User: The target is a DUF2283 domain-containing protein from Verrucomicrobiota.

Target sequence: MKKETQKLIVHSSRPPVVEFDAEAMAVYVRFRPGKVARTVECEASSMHVAIDLNGRGDVLGIEAIGMQELVIEQLLAAARVETPKIDYSRARLIATGSLIPA

Starting nanobody, numbered sequentially along the chain: QVQLVETGGGSVQAGDSLTLSCAASERIDSFYAIGWYRQVPGKEREPVAALRGYSGSTNYADSVEGRFTISRDNAKNTMYLRMSSLKPEDTAVYYCAAVESIRYIYDFKYWGQGTQVTVSS

Structure prediction before any mutation:
Amino acid sequence: MKKETQKLIVHSSRPPVVEFDAEAMAVYVRFRPGKVARTVECEASSMHVAIDLNGRGDVLGIEAIGMQELVIEQLLAAARVETPKIDYSRARLIATGSLIPA
Amino acid sequence: QVQLVETGGGSVQAGDSLTLSCAASERIDSFYAIGWYRQVPGKEREPVAALRGYSGSTNYADSVEGRFTISRDNAKNTMYLRMSSLKPEDTAVYYCAAVESIRYIYDFKYWGQGTQVTVSS
């Protein structure tokens, strides 16, 4: 069975919040808030990609595991996610330091 | 969908060692994080140790660092907690817990039923 080509769209031009854990090689790029209704998973190169969708099918965020370097445009291409123009220079980056809260 | 089953609990004396096992229904490396919490009756569950499923790197609560070692066997879908130099205050029900995504790092989604560890002085 062939996988269908997916068109997944971010309906926000706000700079994302990026949560990352370098020790896990894990990142979550959050484009907008919302309740996750469905998650689409795929493999791209040597990484696992998960795309969270709301009830209307709009992209809320993208998770990548196995990505040594985050290049958001490469992640978007791997996930087959389209965005409007976004000013990534204003993105907020939040590092996760420990799995055990203080 | 994900199932976690703890084994290896029991009663021991202070200073003894004990190893807990957590059998998972999926590969350990498919989780962002998997680890151990413990709960004393009347208190909240507290994190003990966790590892990152992809890389295997670990973190420990201050109260157990240097005494407990978390590890995994990916071929067996099993995570372990080796507890040494046990103290009466380590007495608790120990839970295996896992989360599939960094966005849920402190709100683990999947939980086992727990296994009792009792340490007598």

All structures and binding effects here are computed, not measured.

How does a variant with Arg103Ser and Tyr106Gln compare with the starting nanobody?

Reply: Its predicted affinity is lower, so the start remains the current lead. In CDR3, Ser103 still touches target Tyr28 but loses arginine's salt bridge to Asp52. Gln106 gives up tyrosine's contacts with target Ser98, Leu99 and Pro101. Either swap could be responsible.

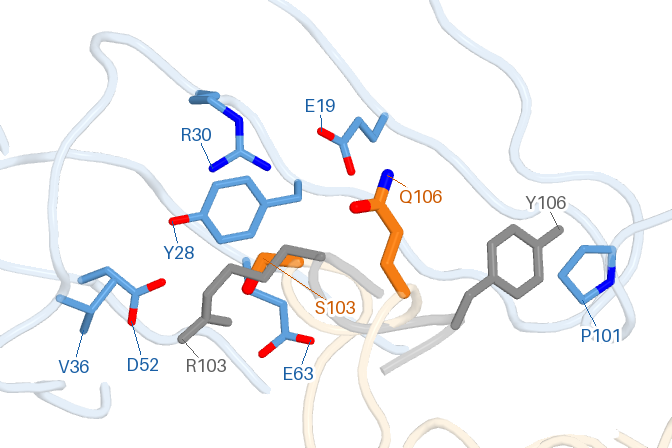
Arg103Ser and Tyr106Gln near target Tyr28, Asp52 and Pro101, with old side chains gray, new ones orange and target residues blue. These views use one predicted model apiece and draw its polar contacts as dashes; some don't hold up in repeat predictions, and the text doesn't count them.

User: Characterise the effect of Ser55Gly with Tyr106Lys.

Reply: Predicted binding improves, making this the current lead. Gly55 in CDR2 loses a hydrogen bond to the target's Glu23 backbone, and Lys106 keeps none of tyrosine's contacts. Elsewhere, binder Tyr54, Asn59 and Ile102 gain contacts with target Ala24, Ile100 and Ala26, respectively. The interface may settle better, but the swapped residues' own contacts don't explain the gain.

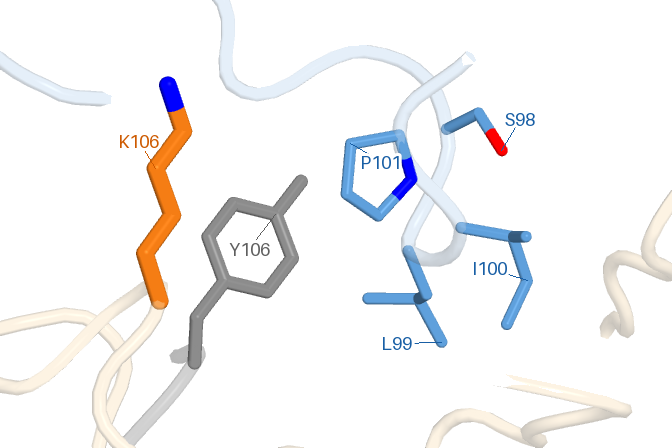
Tyr106Lys beside target residues Ser98 to Pro101.

User: Tighter or looser after Arg52Ile?

Reply: Much looser, by prediction. Arg52 in CDR2 forms salt bridges with target Asp21 and Glu23, hydrogen-bonds to the Gly97 backbone and rests against Leu99. With isoleucine, no reliable complex emerges, probably because a short hydrocarbon cannot pair with those acids.

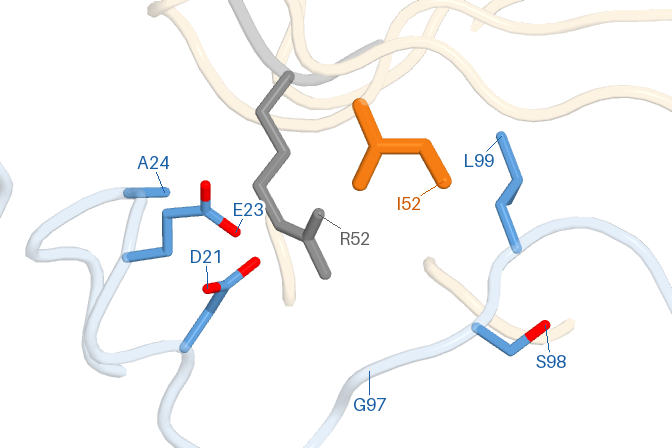
Arg52Ile near target Asp21, Glu23 and Leu99.

User: What does Leu51Asn do to affinity?

Reply: It sharply reduces predicted affinity. Leu51 only grazes target Leu99, so contacts don't explain why the variant has no dependable placement. Leucine may support CDR2's fold in a way polar asparagine cannot.

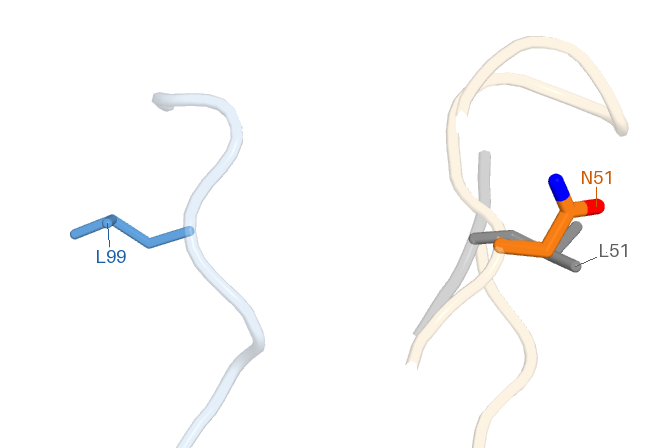
Leu51Asn near target Leu99.

User: Is the Arg52Tyr and Glu100Asp variant predicted to bind more strongly?

Reply: No, it appears far weaker, and its binding position is uncertain. Binder Glu100 has no steady target contact, so losing Arg52's salt bridges is the likelier cause, though the swaps aren't separated.

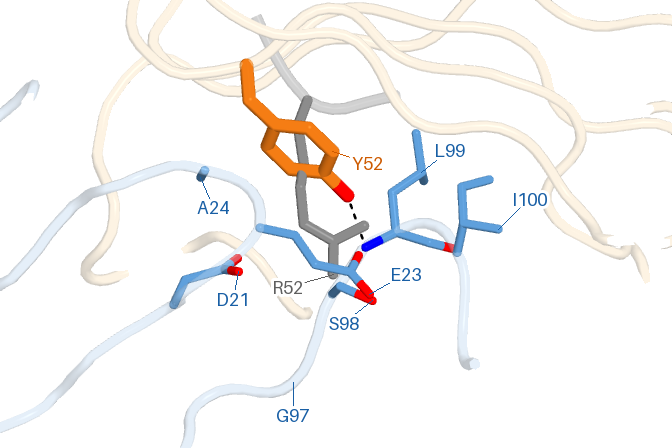
Arg52Tyr near target Asp21, Glu23 and Gly97.

User: Imagine the current lead with only Ser101Asn changed. How does it compare?

Reply: Its expected affinity is lower. Both side chains hydrogen-bond to target Glu63, but the larger asparagine may displace its CDR3 neighbours: Ile102 loses packing against that glutamate, and Arg103 loses a salt bridge to it.

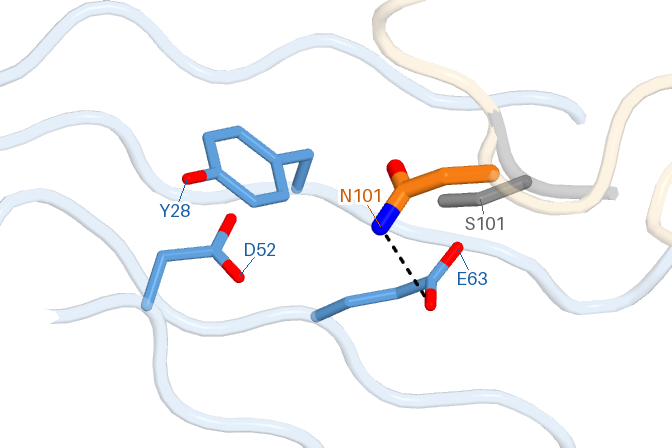
Ser101Asn near target Tyr28, Asp52 and Glu63.

User: Describe the binding outcome of Ser57Ile.

Reply: Modelled binding is badly impaired. Ser57 in CDR2 hydrogen-bonds to target Glu23. Isoleucine touches that residue and Ala24 but offers no hydroxyl, and binder Tyr32 and Arg52 lose some packing. A small polar group seems to suit this acid better.

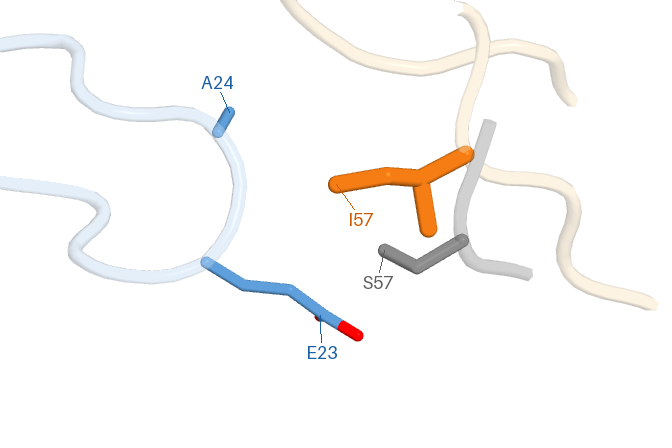
Ser57Ile beside target Glu23 and Ala24.

User: Tighter or looser with Ser57Arg and Asn59Thr?

Reply: Far looser in the prediction. Arg57 touches target Glu23 without serine's hydrogen bond or a new salt bridge, so opposite charge alone seems insufficient. Thr59 loses asparagine's packing along the target's Ser98 to Ile100 loop and its hydrogen bond to the Leu99 backbone. Both losses may matter.

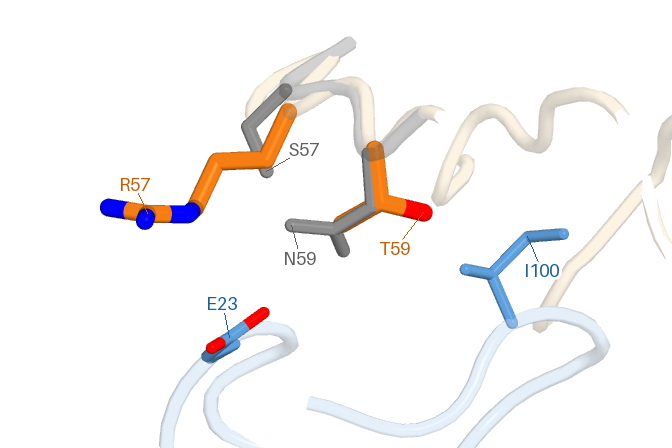
Asn59Thr and Ser57Arg near target Glu23 and Ile100, with the old binder laid onto the new pose.

User: What do Asn59Gly and Arg103Gly do to affinity?

Reply: They greatly reduce computed affinity. Gly59 merely brushes target Ile100, losing asparagine's hold on that loop. Gly103 gains a backbone hydrogen bond to target Arg30 but loses the salt bridges to Asp52 and Glu63. Two separate patches lose contacts, so the blame can't be assigned.

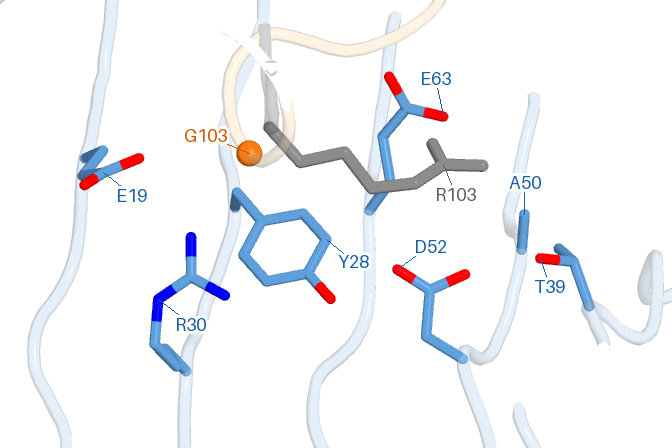
Arg103Gly near target Tyr28, Arg30, Asp52 and Glu63.

User: Is Tyr54Trp with Ser57Ala predicted to bind more strongly?

Reply: No, much more weakly, with no convincing docking arrangement. Tyr54 in CDR2 lies against target Ala24, Met25 and Ile65, where tryptophan may be too bulky. Ala57 lacks the hydroxyl that bonds to target Glu23, which could also account for the drop.

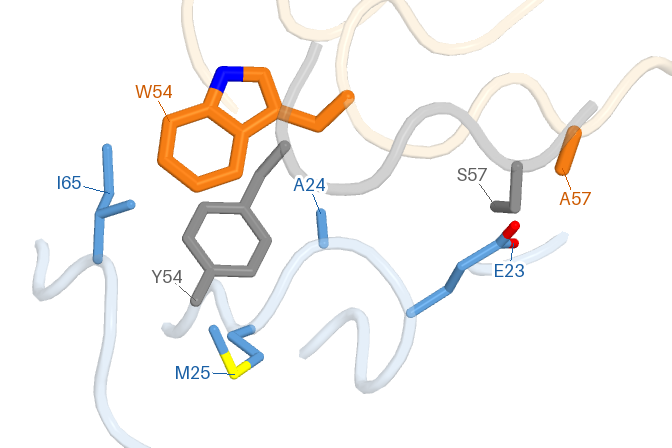
Tyr54Trp and Ser57Ala near target Glu23, Ala24, Met25 and Ile65.

User: How does Ser57Tyr alone compare with the current lead?

Reply: Predicted affinity is far lower, and the complex is uncertain. Tyrosine has a hydroxyl too, but its ring probably holds it too far out to reproduce serine's bond to target Glu23.

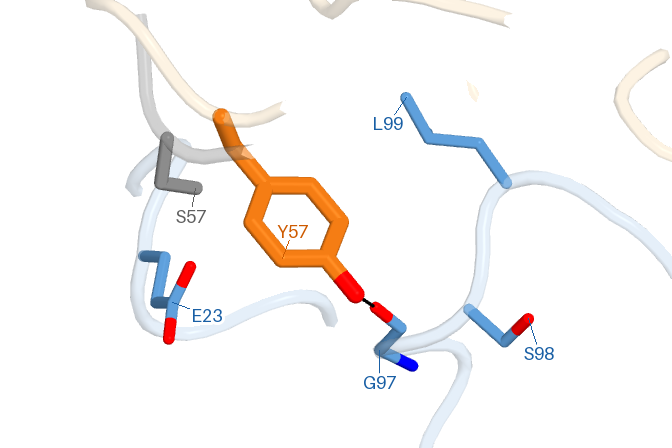
Ser57Tyr near target Glu23 and Gly97 to Leu99.

User: Characterise Arg52Tyr with Lys106Tyr.

Reply: Predicted binding is severely impaired, with no trustworthy placement. Lys106 has no steady contact to lose, and restoring the original tyrosine there doesn't rescue a binder lacking Arg52's salt bridges to target Asp21 and Glu23.

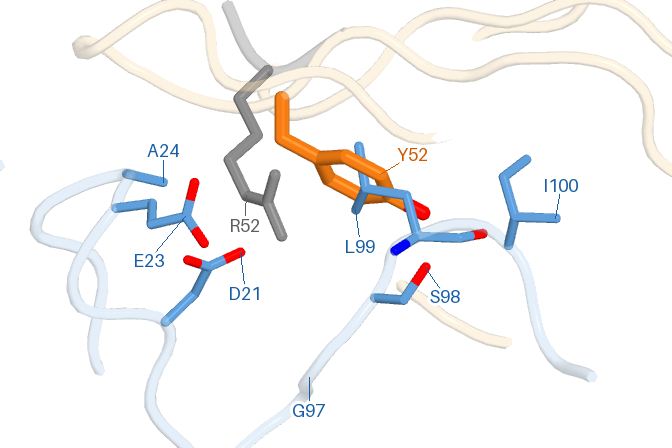
Arg52Tyr near target Asp21 and Glu23, with the variant laid onto the earlier design's pose.

User: Tighter or looser after Leu51Met and Arg52Met?

Reply: Much looser, as modelled, and no clear binding position emerges. Met52 is long and flexible like arginine but brings no charge to target Asp21 and Glu23. That fits the other Arg52 swaps, although Leu51Met may contribute.

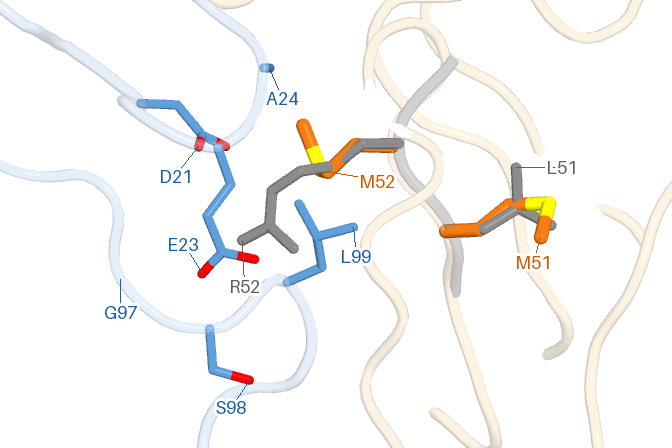
Arg52Met and Leu51Met near target Asp21, Glu23 and Leu99, with the variant laid onto the earlier design's pose.

User: What do Ser57Thr and Ile102Phe do to affinity?

Reply: They reduce predicted affinity. Thr57 keeps the hydrogen bond to target Glu23 but loses serine's packing. Phe102 retains the backbone bond to target Glu63 and spreads onto Glu19, Val27, Tyr28 and Thr96. Broader contact brings no net benefit here, and the contacts don't reveal which swap is costly.

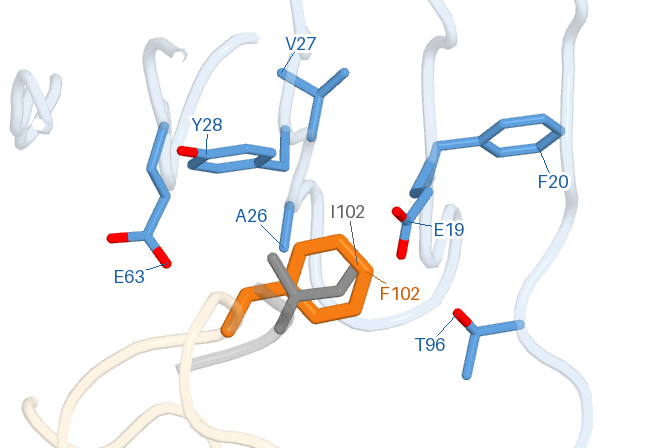
Ile102Phe among target Glu19, Phe20, Tyr28 and Glu63.

User: Is the Tyr32Asn and Asn59Asp variant predicted to bind more strongly?

Reply: No, it appears far weaker and cannot be placed reliably. Tyr32 in CDR1 hydrogen-bonds to target Asp21 and nestles against Ala24, Ala26 and Leu99, a surface asparagine probably can't cover. Asp59 loses asparagine's hydrogen-bond donor and adds negative charge near an acidic site. Either could hurt.

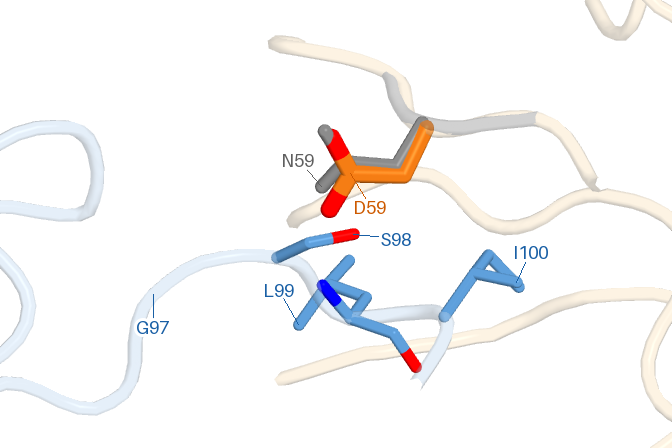
Asn59Asp near target Gly97 to Ile100, with the variant laid onto the earlier design's pose.

User: Suppose the only swap is Tyr54Gly. How does affinity compare?

Reply: It is predicted to be lower. Glycine keeps none of the ring's contacts with target Ala24, Met25 and Ile65, suggesting that covering this hydrophobic patch helps.

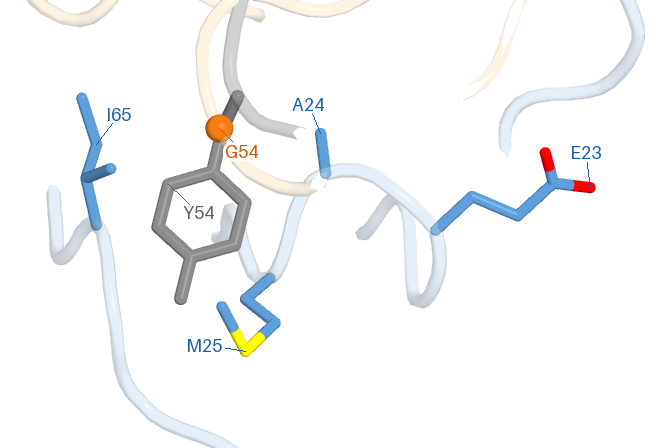
Tyr54Gly beside target Ala24, Met25 and Ile65.

User: Describe the outcome of Ile105Arg.

Reply: Predicted binding improves, and this variant becomes the current lead. Ile105 in CDR3 touches only target Thr96. Arginine keeps that contact and adds a salt bridge to target Glu19. Its long stem probably stands in for isoleucine while its charged tip reaches the acid.

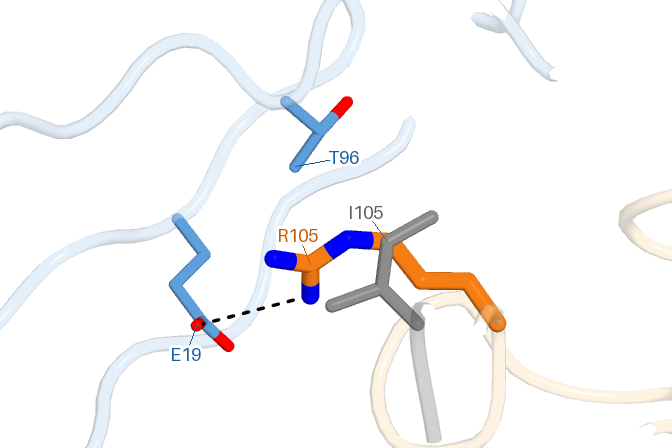
Ile105Arg beside target Glu19 and Thr96.

User: Tighter or looser after Asn59Phe?

Reply: Far looser by prediction, so Asn59 stays. Phenylalanine still touches target Ile100 but loses the contacts with Ser98 and Leu99, including the backbone hydrogen bond. Hydrophobic bulk seems a poor substitute for that polar interaction.

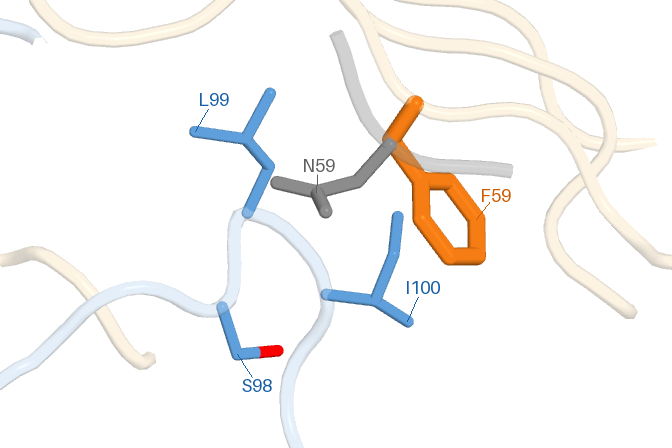
Asn59Phe beside target Ser98, Leu99 and Ile100.

User: Which design is best overall?

Reply: The one carrying Ser55Gly, Tyr106Lys and Ile105Arg. It is predicted to bind far better than the start, and its interface is modelled with confidence.

Its sequence: QVQLVETGGGSVQAGDSLTLSCAASERIDSFYAIGWYRQVPGKEREPVAALRGYGGSTNYADSVEGRFTISRDNAKNTMYLRMSSLKPEDTAVYYCAAVESIRYRKDFKYWGQGTQVTVSS

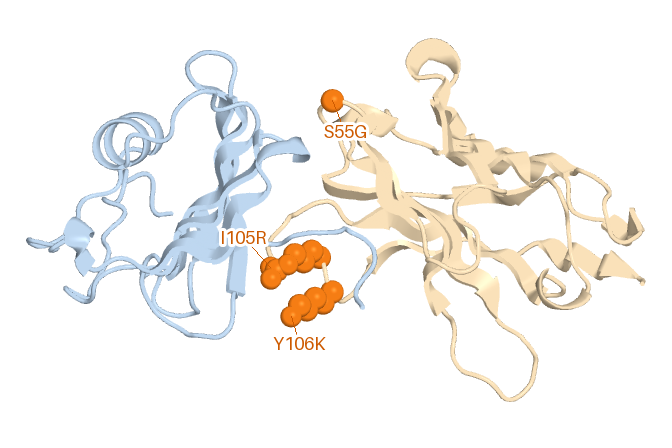
The final complex, with the target pale blue, the binder pale orange and side chains that differ from the start as orange spheres.

User: What does this target want from a binder?

Reply: The predictions favor well-placed positive charges facing its acids: binder Arg52 against target Asp21 and Glu23, Arg105 against target Glu19, and probably Arg103 against target Asp52, though that arginine is never swapped alone.

They also favor compact hydrogen-bonding residues, with binder Ser57 at target Glu23, Ser101 at target Glu63 and Asn59 at the target's Leu99 backbone. Binder Tyr54 supplies aromatic cover for target Met25 and Ile65. Binder Tyr32 and Ile102 add packing around target Asp21 and Ala26, although the evidence for them comes from paired swaps.

The predictions argue against removing the charge at binder position 52, enlarging 57 or 101, replacing Asn59, stripping the ring from 54 or making Leu51 polar. They favor reaching a new partner while keeping the existing contacts intact.